Scientist: A phenylalanine on one of the target's helices sits in the middle of this site, with loops and strands close by. The target is an SRPBCC family protein from Bacteroidota, possibly just one domain of it: MKLTKFLCLLVIILLGSRNINAQKSNANITLTKVVDTSADNVWDKLRQLDDIDKYSSAISKVKWTGEKGIGGQRVCTSADGQGYFKESIIAFDDQNRTYTYALVEGVPTKGMINNFKVIDLGYQKSMIVWTSNYDQFMKNPQMTEKQFLGFLNQSASEMIANVAIAAVK

The starting design is a 63-residue minibinder: MSEAEEEEMLAFLGFMRSFFRKQLENNPNLSEEERKETKKWSKWFDKRFRKFKREFERKRRRR

Co-folded model of the target and the binder:
């Protein structure tokens, strides 16, 4: 159901004036984590694409279809088997240690595009940068956007932390 | 809501309820305030998921 529009909380001056465009809702989210290992070690974990269940307590299984890269899709099944997301890889760049994926099913948003990037900080340090952008949160009777943003922040933070742990081993 | 849209919502609610439950079980770093909020959301999404699933399955059996 695509019933609703909604305003980004993140970057824009949001004091009481957020939702001035009540028919429009977007978000831009950035999370970062410095990791005490090389960018290559971190990227080696992220670039596998089909094993993200290793880094999320909420994912029990990943089913991959299509090319392992751009145009490939992953269906992530929840830990209790009762939920899923479908994601499509739309950009992949080994040299620059980044990939972009779109949420194609299982979320209450329009145009949700997420990105992972690993920045080399030198000195056996690196930084994971995760971003999420969506054009619209679809207002619905089942949840609020605040709840959705809380989920998004917590799930991405967990994944980044677990990738970091795996990369320093 | 179409059947396809209902399926997508059910899938998402299932993921949300599973996620917040797992945070309570597996994340020792939640602050007291964060744990309290996560507990409320875990219960809230569990109730919504179960209600939505029952209604979805009931509609499907009638088709």
């Amino acid at each position: 159901m695509k019933l609703t529009k909604f305003l980004c909380l993140l970057v824009i001056i949001l004091l009481g004036s957020r939702n001035i465009n009540a028919q429009k809702s977007n978000a831009n989210i950035t999370l970062t984590k410095v990791v005490d290992t090389s960018a290559d070690n971190v990227w080696d974990k992220l670039r596998q694409l089909d094993d993200i269940d290793k880094y999320s307590s909420a994912i029990s299984k990943v089913k991959w279809t299509g090319e392992k890269g751009i145009g490939g899709q992953r269906v992530c099944t929840s830990a209790d088997g009762q939920g899923y997301f479908k994601e499509s890889i739309i950009a992949f760049d080994d040299q620059n240690r980044t990939y972009t994926y779109a949420l194609v099913e299982g979320v209450p948003t329009k145009g949700m595009i997420n990105n992972f990037k690993v920045i080399d900080l030198g000195y056996q340090k690196s930084m994971i940068v995760w971003t999420s952008n969506y054009d619209q949160f679809m207002k619905n009777p089942q949840m609020t956007e605040k709840q959705f943003l809380g989920f998004l922040n917590q799930s991405a933070s967990e994944m980044i932390a677990n990738v970091a742990i795996a990369a320093v081993k | 809501m179409s059947e396809a849209e209902e399926e997508e919502m059910l899938a998402f609610l299932g993921f949300m309820r599973s996620f917040f439950r797992k945070q309570l079980e597996n994340n020792p770093n939640l602050s007291e305030e964060e744990r309290k909020e996560t507990k409320k959301w875990s219960k809230w999404f569990d109730k919504r998921f179960r209600k939505f699933k029952r209604e979805f399955e009931r509609k499907r059996r009638r088709r």

Colleague: That phenylalanine is the target's Phe151. The binder lays helix 1 across it, while helix 2 meets the target's Gln82, Gln142, Met143 and Gln147. All the structures and outcomes here are computed, not measured. Each round is compared with the template, the best design so far.

Scientist: What do F15M and F20Y do together in helix 1?

Colleague: They give a predicted gain and become the template. Flexible Met15 keeps most of the old ring's contacts, including the target's Ala58, Tyr84 and Phe85, but trades Phe151 for Thr77. Tyr20 adds a hydroxyl and hydrogen-bonds to the target's Gln154. Either substitution could be responsible.

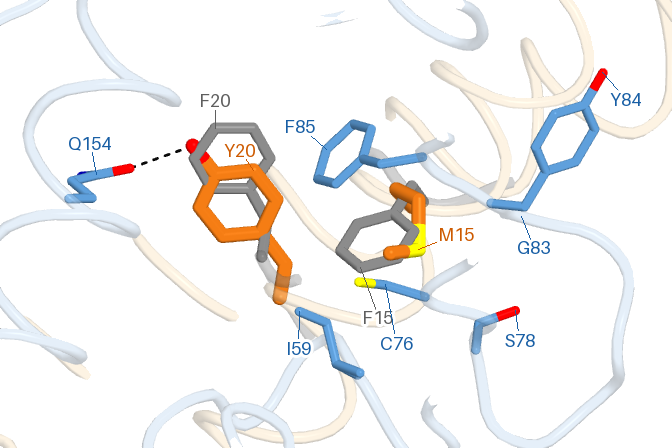
F15M and F20Y near the target's Tyr84, Phe85 and Gln154, with old side chains gray, new ones orange and target residues blue. Throughout, dashed lines are the polar contacts of just the one model drawn; the text goes by what most predictions agree on, which may be fewer bonds.

Scientist: And R48Q, in helix 2?

Colleague: The prediction hardly moves, so the template stays. Arg48 rests against the target's Gln142, which the shorter, neutral glutamine only grazes. That contact seems to contribute little.

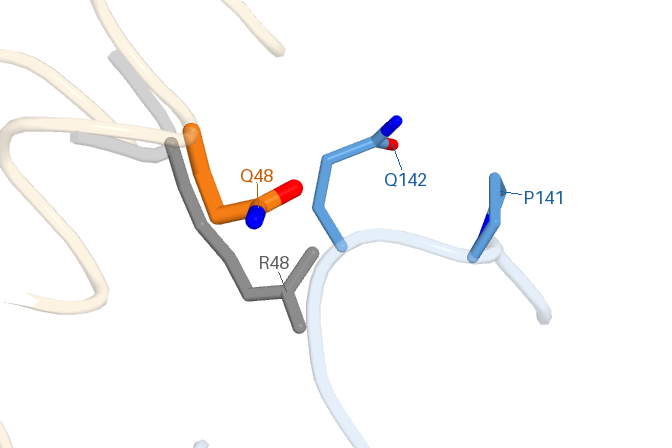
R48Q beside the target's Pro141 and Gln142.

Scientist: What about reversing a charge in helix 1 with R21E?

Colleague: No real change is predicted, and Arg21 remains. It only brushes the target's Asp80, and glutamate makes no lasting contact, so there is probably little attraction to lose.

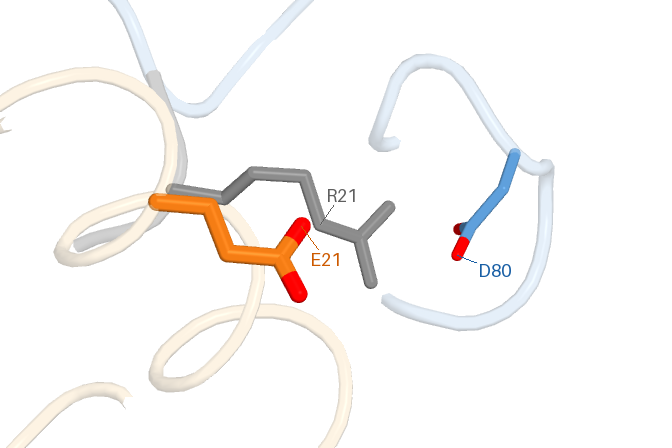
R21E near the target's Asp80.

Scientist: Suppose two helix 1 rings each get a hydroxyl, with F12Y and F19Y?

Colleague: That brings a large predicted loss. Tyr12 stays against the target's Gly106, Val107 and Pro108 but loses Phe85 and Phe151. Tyr19 keeps the same neighbours as before. Burying a hydroxyl without a partner may be costly, though the pair doesn't reveal which position suffers.

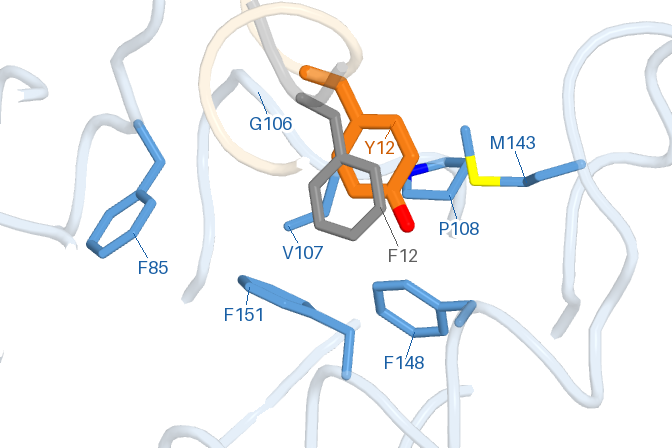
F12Y among the target's Phe85, Pro108, Met143, Phe148 and Phe151.

Scientist: How does F19T fare alone?

Colleague: The predicted loss is large. The binder's Phe19 spans the target's Ala58, Phe151, Gln154 and Ser155, whereas little threonine reaches only Phe151. The binder's Tyr20 also loses its hydrogen bond to Gln154. The broad ring is probably needed to cover this patch.

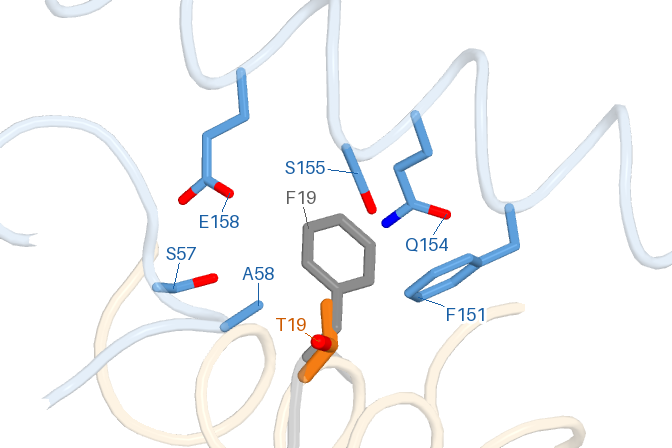
F19T with the target's Ala58, Phe151, Gln154 and Ser155.

Scientist: What happens with bigger side chains in helix 1, F12W and M16W?

Colleague: Together they cause a large predicted loss. Trp12 gives up the target's Phe85, Gly106 and Phe151. Trp16 leaves the target's Met143 for Gln154 and Ser155, while the binder's Phe19 loses Phe151 and Ser155. That suggests crowding, with one or both tryptophans disturbing the fit.

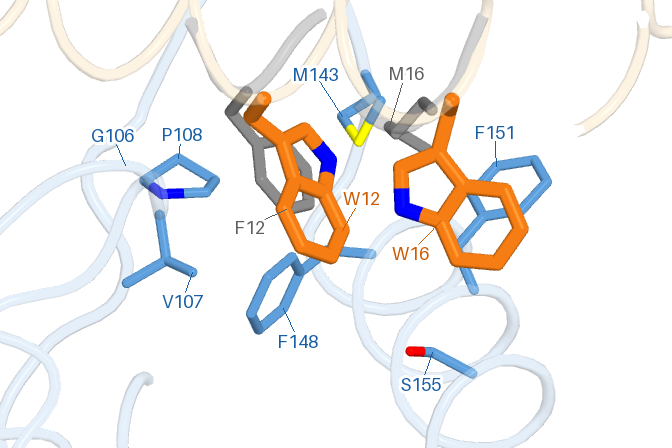
F12W and M16W around the target's Pro108, Met143, Phe151 and Ser155.

Scientist: And F12K?

Colleague: A large loss is predicted, and the binder can't be placed reliably. Phe12 occupies a greasy pocket lined by the target's Val107, Pro108, Met143 and Phe148. Lysine would presumably have to bury its charge there with nothing to balance it.

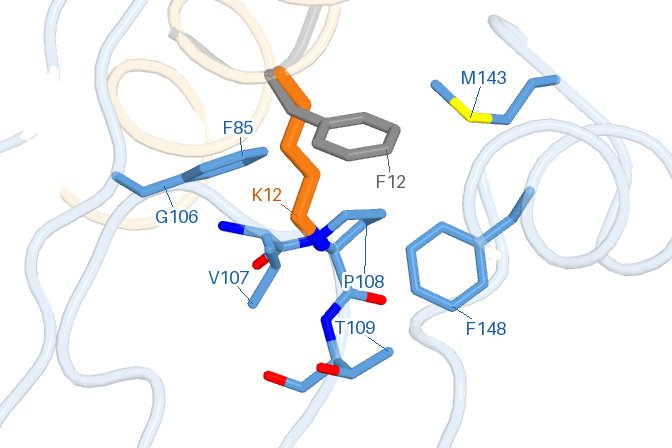
F12K laid onto the earlier design's pose, near the target's Val107, Pro108, Met143 and Phe148.

Scientist: Over in helix 2, what does F49S do?

Colleague: It produces a predicted loss. Phe49 lies against the target's Gln82. Serine hydrogen-bonds to that glutamine instead, as does the binder's Arg17, while the binder's Lys53 loses its bond to it. Exposed hydrogen bonds compete with water, so they may be a poor exchange for the ring's surface.

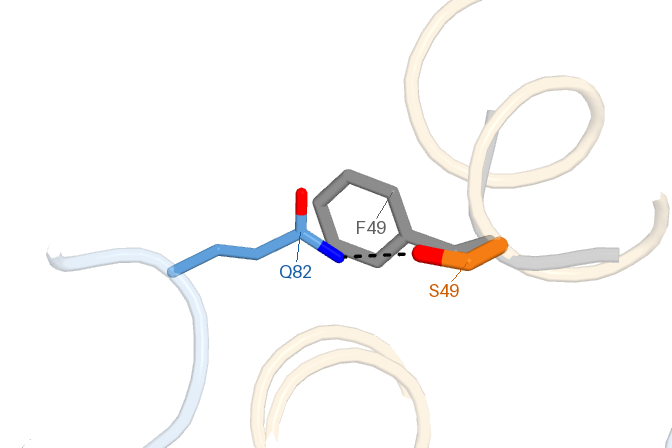
F49S beside the target's Gln82.

Scientist: What comes of F12I?

Colleague: A large predicted gain, and it joins Met15 and Tyr20 in the template. Ile12 keeps the target's Gly106, Val107, Pro108 and Met143 but no longer reaches Phe85, Phe148 or Phe151. The binder's Glu8 now hydrogen-bonds to the backbone of Gly106, and its Arg48 to that of Pro141. A compact hydrophobic side chain may let the binder settle better against these loops, even while touching less itself.

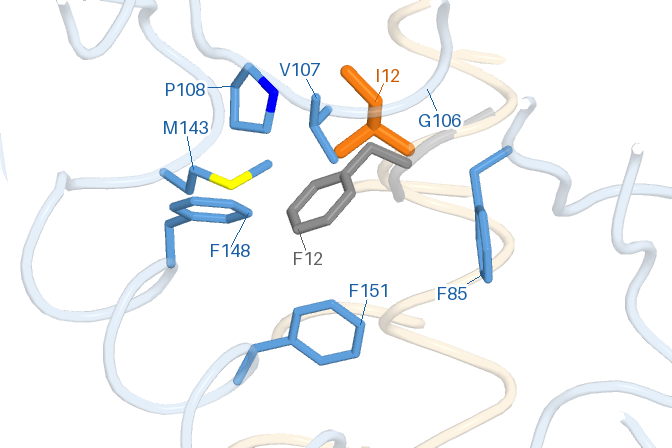
F12I with the target's Gly106, Val107, Pro108, Met143 and nearby phenylalanines.

Scientist: How about F45W with K53A, both in helix 2?

Colleague: The pair leads to a large predicted loss, with no trustworthy placement of the binder. In the template, Phe45 sits against the target's Met143 and Gln147, and Lys53 hydrogen-bonds to its Gln82. Tryptophan may be too bulky, and alanine can't make that bond, but their effects can't be separated.

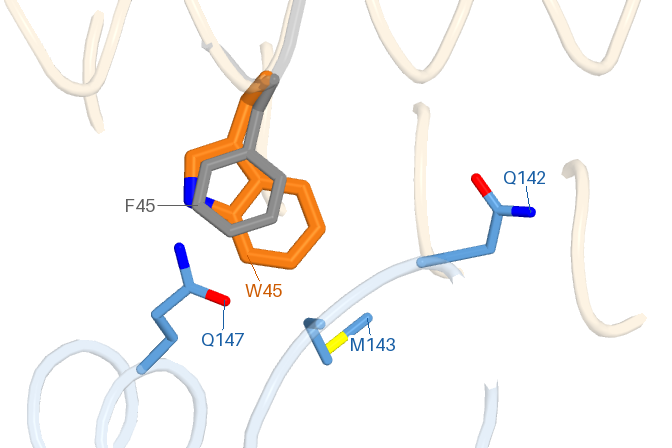
F45W laid onto the earlier design's pose, beside the target's Gln142, Met143 and Gln147.

Scientist: What does R48Q do on this newer template?

Colleague: It is again about neutral, and Arg48 stays. Glutamine gives up arginine's hydrogen bonds to the target's Gln142 and the backbone of Pro141. New bonds from the binder's Tyr20 and Trp44 to the target's backbone may compensate, or the arginine's bonds may be worth little.

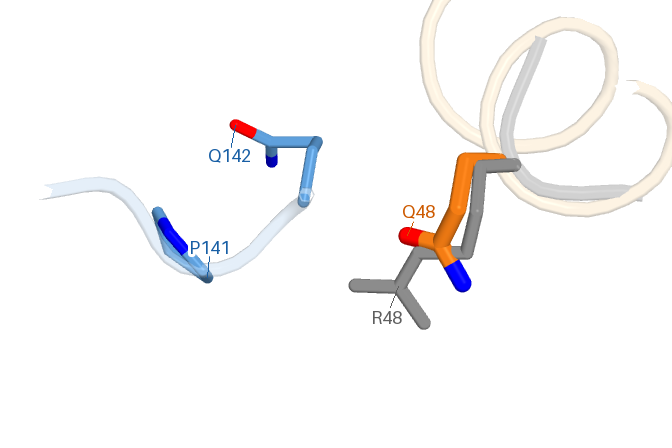
R48Q next to the target's Pro141 and Gln142.

Scientist: And K43E, also in helix 2?

Colleague: Essentially no change is predicted, so it isn't carried forward. Neither lysine nor glutamate has a persistent contact with the target, which probably explains why reversing the charge is tolerated.

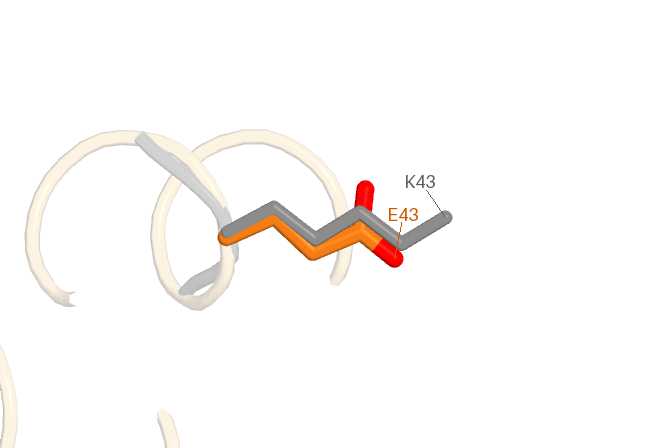
K43E, with no target residue close enough to be drawn.

Scientist: Back in helix 1, what about Y20N?

Colleague: That one is a large predicted loss. In this template Tyr20 leans on the target's Phe151 and hydrogen-bonds to its Gln154. Asparagine does neither. It can form hydrogen bonds, but apparently lacks the reach and ring surface this position uses.

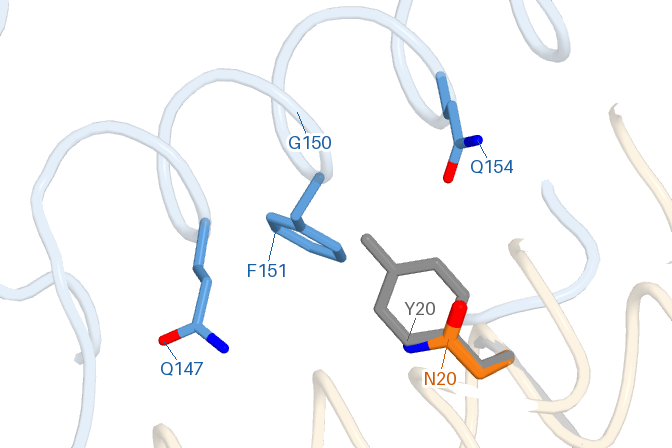
Y20N near the target's Phe151 and Gln154.

Scientist: How do E8D in helix 1 and F45L in helix 2 turn out?

Colleague: They come out about level with the template, which is kept. Asp8 preserves the hydrogen bond to the backbone of the target's Gly106 and drops contact with the like-charged Glu105. Leu45 no longer reaches the target's Met143 or Gln147. Both substitutions may be harmless, or their effects may cancel.

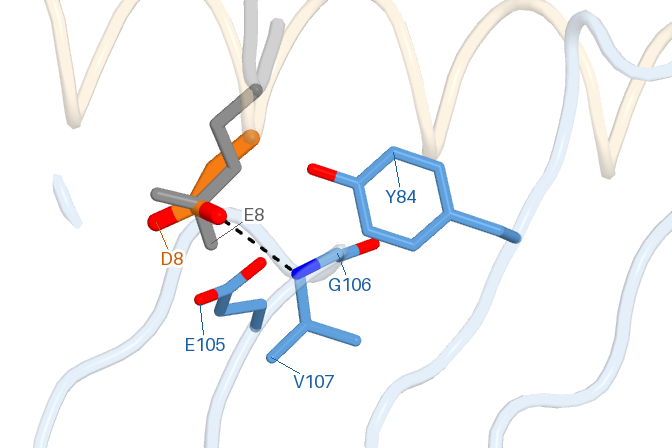
E8D beside the target's Glu105, Gly106 and Val107.

Scientist: What about M15Y with S18M, in helix 1?

Colleague: The predictions show a large loss and no dependable bound arrangement. Met15 nestles between the target's Ala58 and its residues Thr77, Ser78, Tyr84 and Phe85, while the binder's Ser18 just skims Ala58 and Ser78. Enlarging both could overfill that space. Phenylalanine fits at 15 in the starting design, so a ring alone is unlikely to explain it.

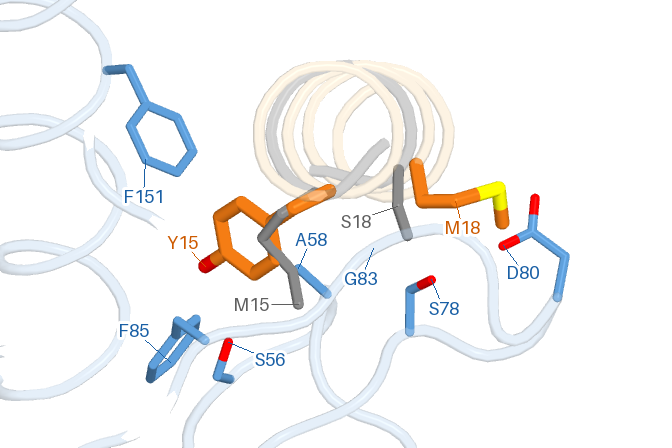
M15Y and S18M laid onto the earlier design's pose, near the target's Ala58, Ser78 and Phe85.

Scientist: And two serines in that helix, M9S and I12S?

Colleague: A large predicted loss follows. Met9 lies along the target's Asn140 and Gln142, whereas Ser9 makes only glancing contact with Gln142. Ser12 hydrogen-bonds to the backbone of the target's Gly106 and Val107 but loses Pro108 and Met143. The new bonds seem unable to repay the nonpolar surface removed across the pair.

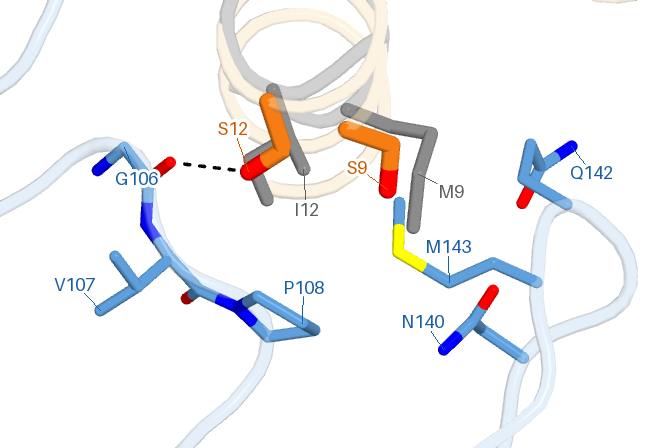
I12S and M9S with the target's Gly106, Val107, Pro108, Asn140, Gln142 and Met143.

Scientist: What is the result of I12H with K22T?

Colleague: It's a predicted loss. His12 keeps isoleucine's neighbours, reaches the target's Phe148 and Phe151, and hydrogen-bonds to the Gly106 backbone. Thr22 adds hydrogen bonds to the target's Ser57, which Lys22 simply touches. These richer contacts don't explain the outcome. Burying a polar ring may carry a cost, but threonine could contribute too.

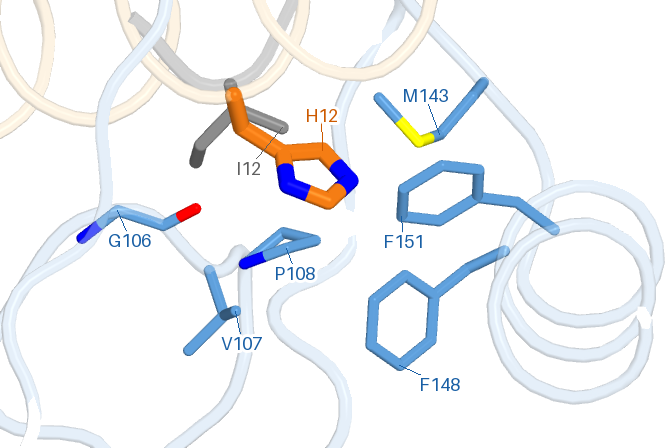
I12H among the target's Gly106, Pro108, Met143, Phe148 and Phe151.

Scientist: And L13F in helix 1 with W41Q in helix 2?

Colleague: For these, the predicted loss is large. Phe13 retains leucine's contact with the target's Gln142 and adds Met143. Gln41 hydrogen-bonds to the target's Gln147, where tryptophan offered a broad face, and the binder's Arg48 loses its bond to the Pro141 backbone. Crowding at 13 or lost surface at 41 could each be the cause.

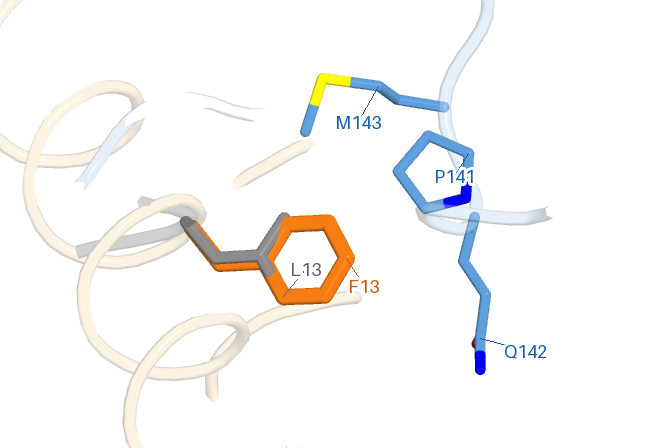
L13F beside the target's Pro141, Gln142 and Met143.

Scientist: Which design is best overall, then?

Colleague: The one carrying F12I, F15M and F20Y, a large predicted gain over the start, with a confidently modelled interface: MSEAEEEEMLAILGMMRSFYRKQLENNPNLSEEERKETKKWSKWFDKRFRKFKREFERKRRRR

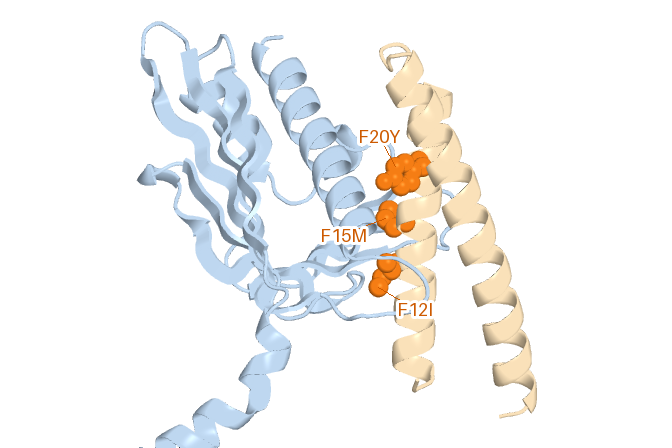
The whole final complex, with the target pale blue, the binder pale orange and the side chains that differ from the start as orange spheres.

Scientist: So what does this target want from a binder?

Colleague: The predictions favor a closely fitted, mostly hydrophobic face on helix 1. Binder position 12 does best with compact isoleucine against the target's loop from Gly106 to Pro108. Position 19 favors phenylalanine over the target's Phe151, and position 20 a tyrosine that touches Phe151 and reaches Gln154. Methionine suits 15, although it only arrives together with Tyr20. On helix 2, the predictions favor keeping Phe49 against the target's Gln82.

Evidence for keeping the binder's Met9, Leu13, Met16, Ser18, Trp41 and Lys53 is weaker, since it comes from paired substitutions. Binder positions 21, 43 and 48 tolerate the changes tried. The predictions argue against charge at 12 and, less directly, against polar groups there, extra bulk in the middle of the interface, and trading a well-fitted hydrophobic side chain for a small one that offers only hydrogen bonds.